Mutating an antibody Fv against pyridoxamine 5'-phosphate oxidase

Target, pyridoxamine 5'-phosphate oxidase from Fibrobacter: MSFIDDMFSPHPQRDEVLFAVVSGGNWGRLPSGYVLCSDGRIYLYKKATLNTSWNLLGTNSKMAEEVAELIKVNDNRISALPEDTFCQGITDGCFTEILFSGKHCVSYMIEHCPDTEEIIFWHNEIVRCIREYGYLQDYPLLERRS

Starting Fv, with its heavy chain (HC) and light chain (LC) each numbered sequentially: VH: EVQLQESGPSLVKPSQTLSLTCSVTGDSVTDDKWSWIRKFPGNKLEYMGYILPNGSTGYHPSLKSRISITRDTSKNQYYLQLNSVTTEDTATYYCASLRLAVWGAGTTVTVSS VL: DIVLTQSPATLSVTPGDSVSLSCRASQSIFNALHWYQQKSHESPRLLIKYASALHSGIPSRFSGSGSGTDFTLSINSVETEDFGMYFCQQSFSELPTFGGGTKLEIK

All structures and outcomes described here were predicted by computation, and none was measured.

1. The first round changed HC leucine 52 to threonine and LC tyrosine 50 to alanine. The leucine lay against target Glu132, while the tyrosine touched target Leu70, Val73, Asn74 and Trp122 and hydrogen-bonded to Glu125. The model expected far weaker binding than for the parent, the best design so far, which was kept. The variant had no reliable placement. Losing the tyrosine ring was a plausible cause, though the mutations were not separated.

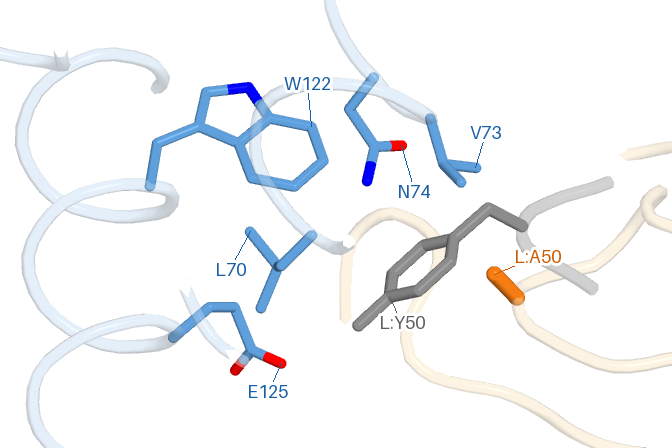
LC tyrosine 50 to alanine, with the old side chain gray, the new one orange, and target Leu70, Val73, Asn74, Trp122 and Glu125 blue. In every panel, a dashed line is a polar contact in that particular model; the description keeps to bonds found in a majority of the models.

2. Mutating HC lysine 33 to asparagine replaced a residue that rested on target Glu132 and formed a salt bridge with it. The variant was predicted to fall far short of the parent and was dropped. Its binding geometry was uncertain, but a short, neutral amide probably could not replace the charge pair.

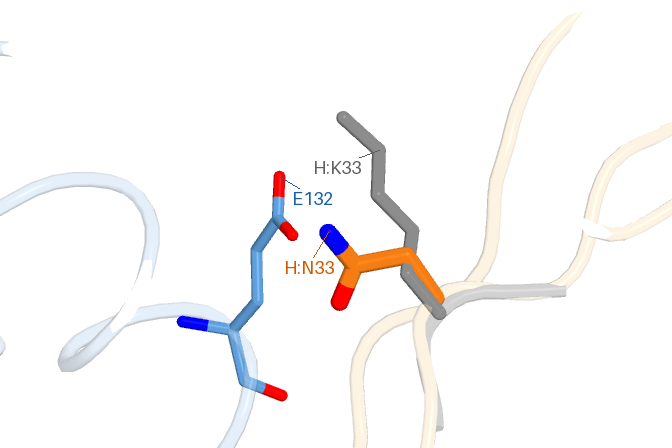
HC lysine 33 to asparagine, overlaid on the parent's pose beside target Glu132.

3. This round combined LC phenylalanine 30 to methionine with LC tyrosine 50 to asparagine. The phenylalanine touched target Glu117, Glu118 and Phe121, and the tyrosine covered the patch around target Trp122. The modelled complex bound far less tightly, so the parent stayed. No dependable structure emerged, and the loss of either ring could have been responsible.

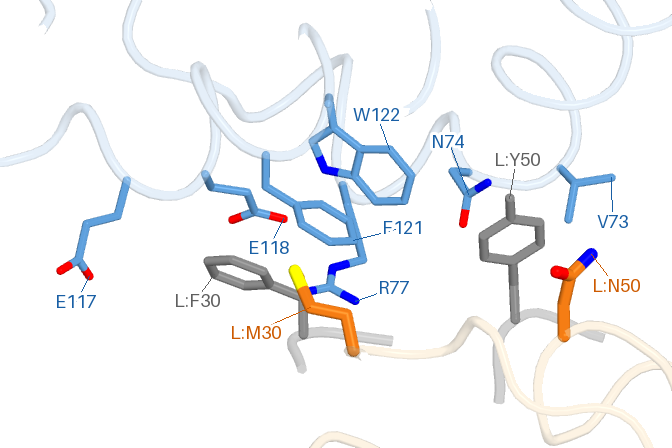
LC phenylalanine 30 to methionine and tyrosine 50 to asparagine, near target Asn74, Glu118, Phe121 and Trp122.

4. Changing LC lysine 49 to serine altered a framework residue that formed a salt bridge with target Glu69. The Fv was predicted to bind worse, and the mutation was discarded. The model could not place it with confidence, though the missing positive charge offered a likely explanation.

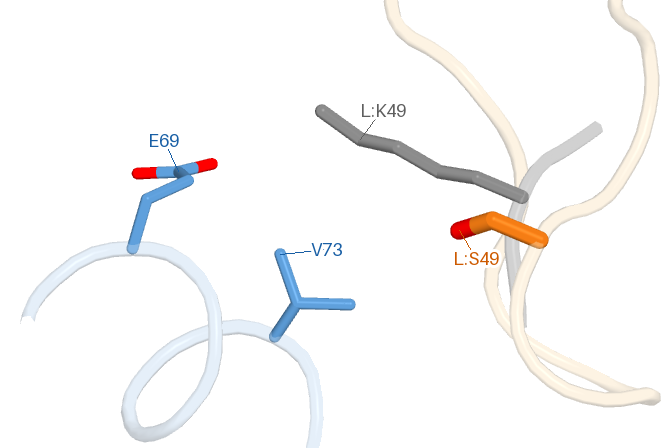
LC lysine 49 to serine, with target Glu69 and Val73.

5. Next came HC aspartate 27 to proline together with LC phenylalanine 30 to tryptophan. The aspartate paired with target Lys62, and the phenylalanine lay on target Glu117, Glu118 and Phe121. Expected binding was greatly diminished, and neither was kept. With no trustworthy pose, the lost charge, stiffer backbone and larger ring all remained possible causes.

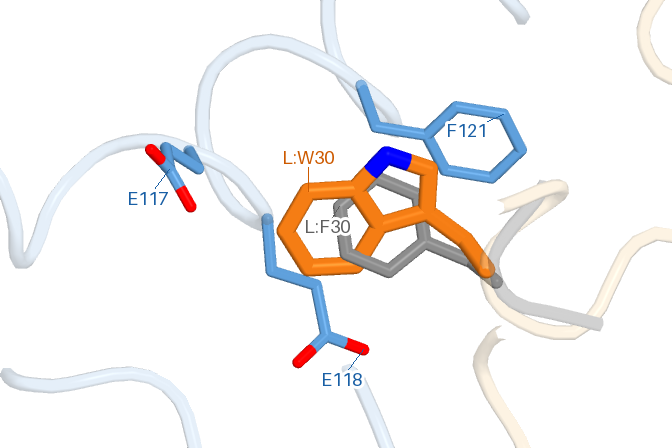
LC phenylalanine 30 to tryptophan, with target Glu117, Glu118 and Phe121.

6. The mutation LC phenylalanine 30 to histidine changed only the ring facing target Glu117, Glu118 and Phe121. It outperformed the parent in the prediction and became the new parent. Histidine touched target Arg77, Glu118, Phe121 and Trp122 and hydrogen-bonded to Glu118. In this background, the polar ring may have outweighed packing lost elsewhere, including LC Ala32 on target Phe121 and LC Tyr50 on target Trp122.

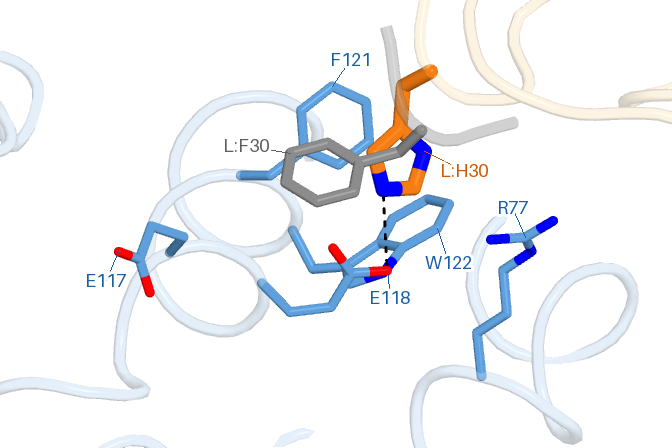
LC phenylalanine 30 to histidine, with target Arg77, Glu117, Glu118, Phe121 and Trp122.

7. This round paired HC proline 53 to valine with HC leucine 100 to methionine. The proline touched target Tyr133, whereas the leucine had no lasting target contact. The complex was computed to bind more tightly, and both mutations were carried forward. Valine still touched Tyr133 and methionine found no steady partner, so the contacts neither explained the gain nor assigned it to one mutation.

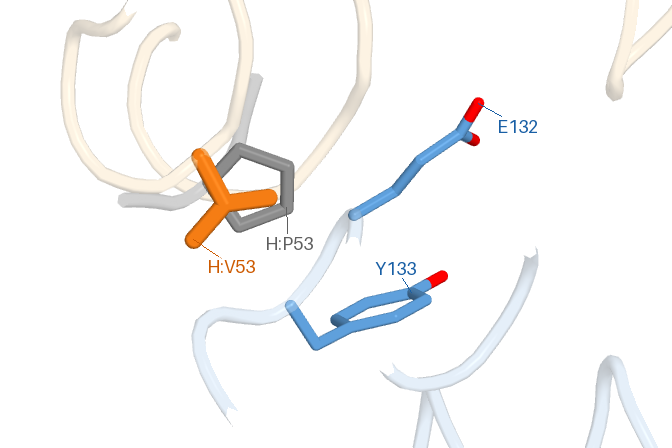
HC proline 53 to valine, with target Glu132 and Tyr133.

8. Mutating LC alanine 53 to leucine enlarged a residue that only grazed target Val73. The model indicated much worse binding, and alanine stayed. The variant had no convincing pose; there may have been too little room for leucine beside the target helix.

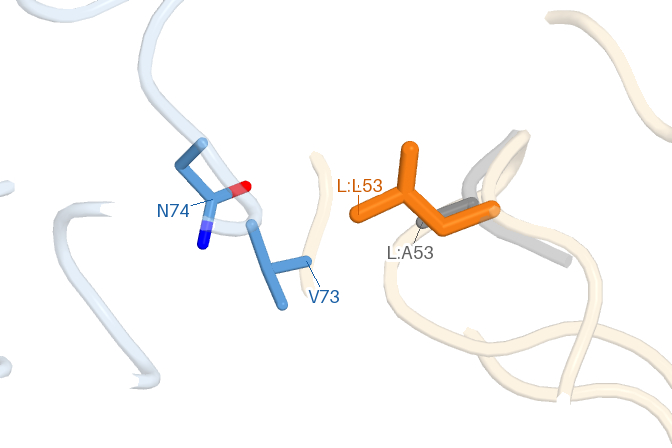
LC alanine 53 to leucine, overlaid on the parent's pose near target Val73 and Asn74.

9. Changing HC leucine 52 to isoleucine reshaped the side chain resting on target Glu132. Expected binding fell sharply, and the parent was retained. Isoleucine still touched Glu132, while LC Lys49 lost contact with target Val73. These contacts hardly explained so large an effect, although branching nearer the backbone may have strained the loop.

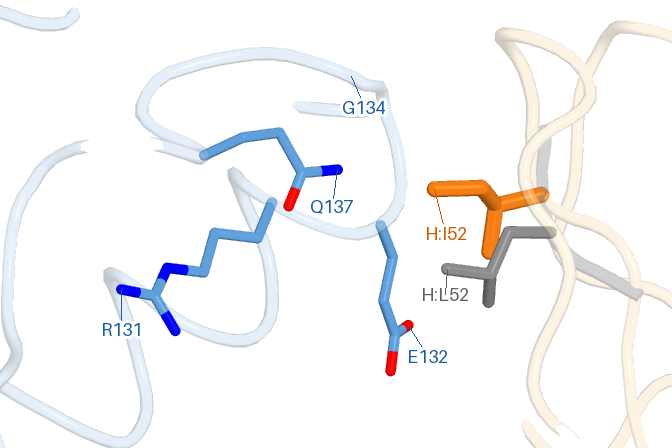
HC leucine 52 to isoleucine, with target Arg131, Glu132, Gly134 and Gln137.

10. The next mutation was LC serine 91 to lysine, at a site in marginal contact with target Glu125. Its predicted standing roughly matched the parent's, and it was not adopted. Lysine formed a salt bridge with Glu125, while LC Lys49 came away from target Val73. The cost of stripping water from the charges may have cancelled their attraction.

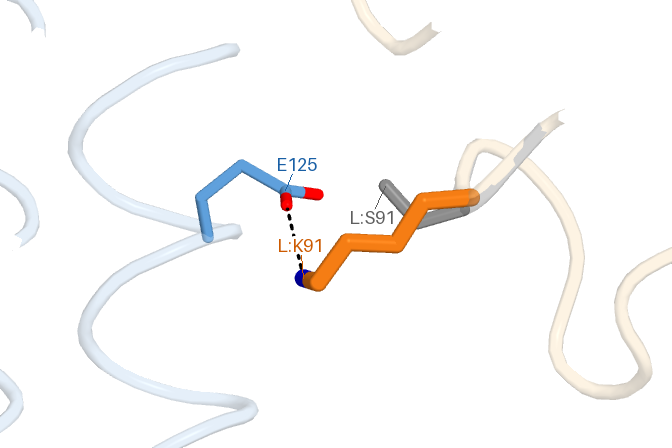
LC serine 91 to lysine, with target Glu125.

11. Mutating LC asparagine 31 to serine shortened a residue that hydrogen-bonded to target Asn74 and touched Arg77 and Trp122. The modelled complex bound far more tightly, making this variant the parent. Serine kept only the Arg77 contact, and LC Tyr50 left target Val73. However, LC His30 reached target Glu117, LC Ala32 regained target Phe121, and HC Asp31 exchanged packing against target Lys62 for a backbone hydrogen bond. The smaller residue probably let its neighbors settle more favorably.

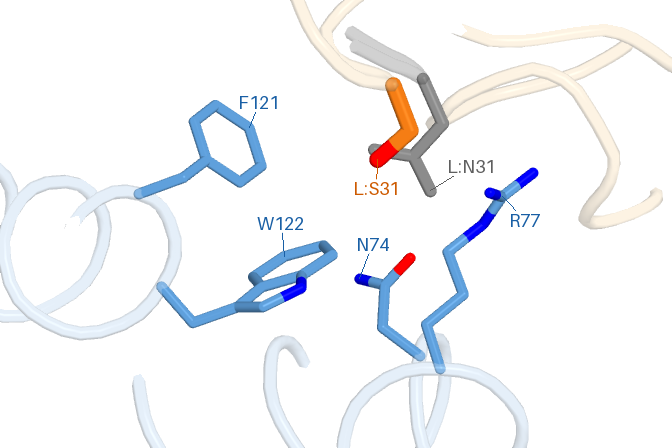
LC asparagine 31 to serine, with target Asn74, Arg77, Phe121 and Trp122.

12. Changing LC phenylalanine 92 to tyrosine added a hydroxyl to a ring lying against target Phe121. The Fv was predicted to bind about as before, so phenylalanine remained. Tyrosine made the same contact, and its hydroxyl apparently added little.

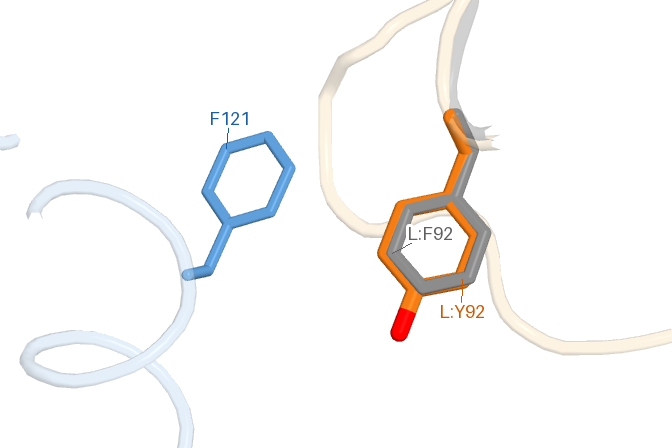
LC phenylalanine 92 to tyrosine, with target Phe121.

13. The mutation LC isoleucine 29 to proline affected a residue that just brushed target Phe121. The model expected diminished binding, and the parent stood. Proline also brushed Phe121, while LC Ser31 gained a hydrogen bond to target Arg77 and contacts with Phe121 and Trp122. Those additions did not explain the decline; proline may have compromised the loop's own structure.

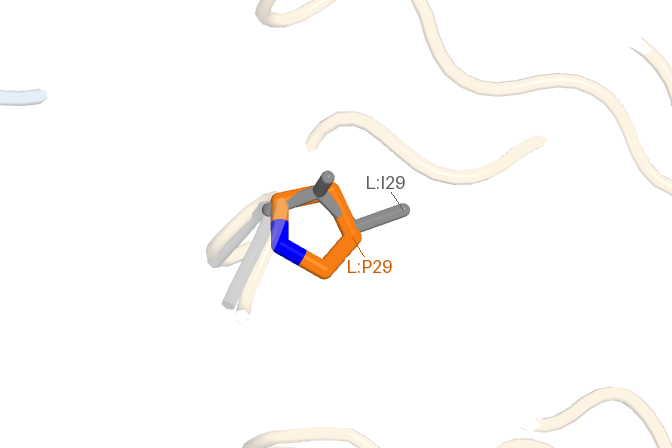
LC isoleucine 29 to proline, with no target residue near enough to be drawn.

14. This round changed LC alanine 32 to asparagine, where the alanine sat against target Phe121. The variant was predicted to underperform the parent by a wide margin and was set aside. It could not be placed reliably. A larger, polar side chain probably fitted poorly against that aromatic ring.

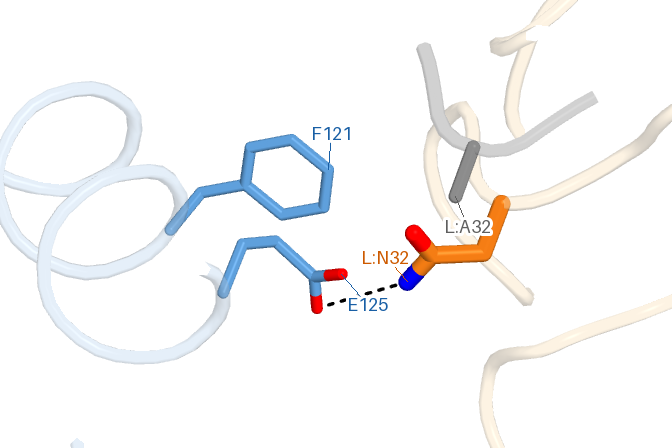
LC alanine 32 to asparagine, with target Phe121 and Glu125.

15. Mutating LC phenylalanine 92 to histidine again varied a ring touching target Phe121. The computed complex bound about as tightly as the parent, which was kept. Histidine preserved the contact, suggesting that the site accepted rings of differing polarity.

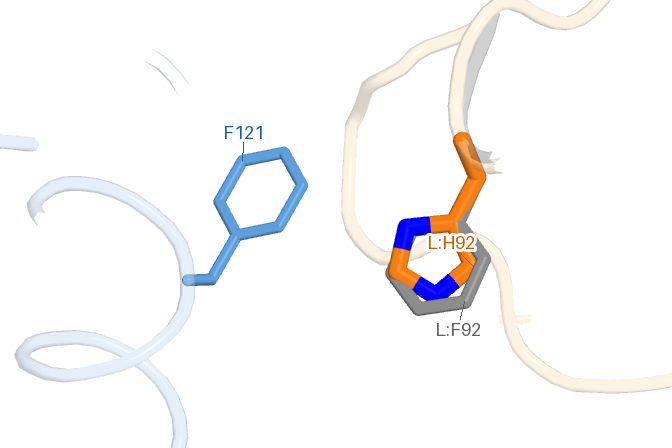
LC phenylalanine 92 to histidine, with target Phe121.

16. Changing HC arginine 99 to alanine truncated a residue that lay against target Glu66 and formed a salt bridge with it, close to the like charge of target Lys62. Binding was predicted to be worse, so arginine stayed. Alanine made no steady contact, although HC Asp32 gained a salt bridge with target Lys62. The Glu66 interaction seemed worth more than relief from the nearby repulsion.

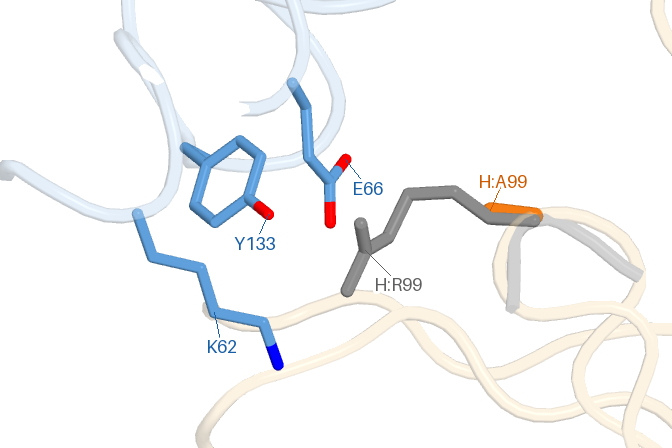
HC arginine 99 to alanine, with target Lys62, Glu66 and Tyr133.

17. The mutation LC histidine 30 to phenylalanine restored the starting residue where histidine touched target Glu117, Glu118 and Phe121 and hydrogen-bonded to Glu118. Expected binding was essentially unaltered, and histidine was retained. Phenylalanine kept the packing without the hydrogen bond, while LC Tyr50 lost target Leu70 and LC Ser52 lost its bond to target Arg77. Histidine's earlier advantage therefore seemed to depend on context, perhaps on the neighbor at LC position 31.

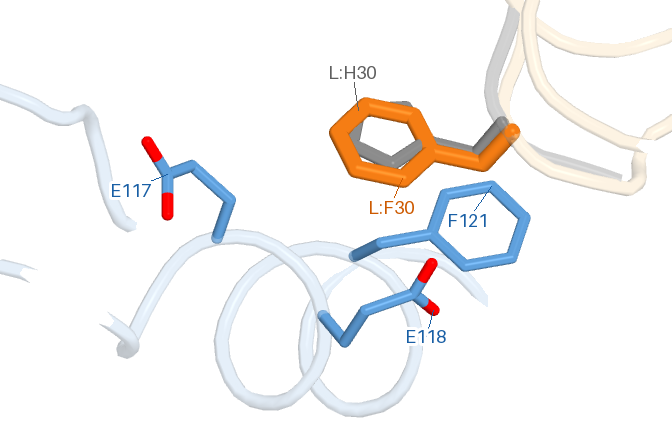
LC histidine 30 to phenylalanine, with target Glu117, Glu118 and Phe121.

The best design was the parent from round 11, predicted to bind far better than the starting Fv, with a confidently modelled interface. It carried HC proline 53 to valine, HC leucine 100 to methionine, LC phenylalanine 30 to histidine and LC asparagine 31 to serine.

Final sequence: VH: EVQLQESGPSLVKPSQTLSLTCSVTGDSVTDDKWSWIRKFPGNKLEYMGYILVNGSTGYHPSLKSRISITRDTSKNQYYLQLNSVTTEDTATYYCASLRMAVWGAGTTVTVSS VL: DIVLTQSPATLSVTPGDSVSLSCRASQSIHSALHWYQQKSHESPRLLIKYASALHSGIPSRFSGSGSGTDFTLSINSVETEDFGMYFCQQSFSELPTFGGGTKLEIK

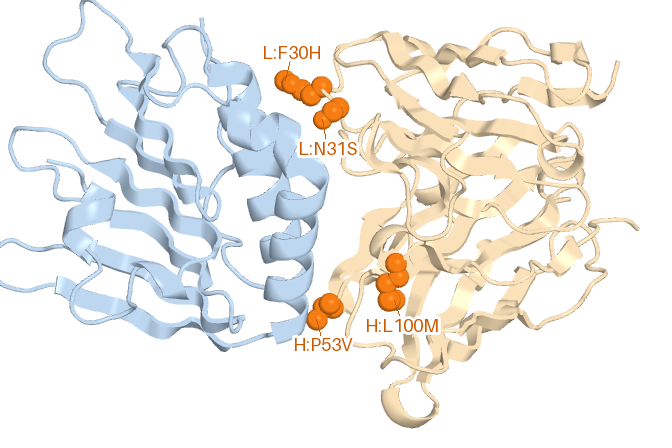
The final complex, with the target pale blue, the binder pale orange and side chains that differ from the start as orange spheres.

Against the target's helical surface around Phe121 and Trp122, the predictions favored rings interspersed with small residues: histidine or phenylalanine at LC 30, serine at LC 31, alanine at LC 32, and phenylalanine, tyrosine or histidine at LC 92. They also favored keeping LC Tyr50, which hydrogen-bonded to target Glu125, although it was only replaced alongside other mutations.

Opposite the target's glutamates, they favored positive side chains: HC Lys33 for Glu132, HC Arg99 for Glu66 and, at least in the starting design, LC Lys49 for Glu69. Leucine was preferred at HC 52, and HC Val53 and Met100 were supported only as a pair. The predictions argued against removing those charges, enlarging LC Ala32 or Ala53, or placing isoleucine at HC 52 or proline at LC 29. An added salt bridge alone did not ensure a gain, and the largest predicted improvement came from making a side chain smaller.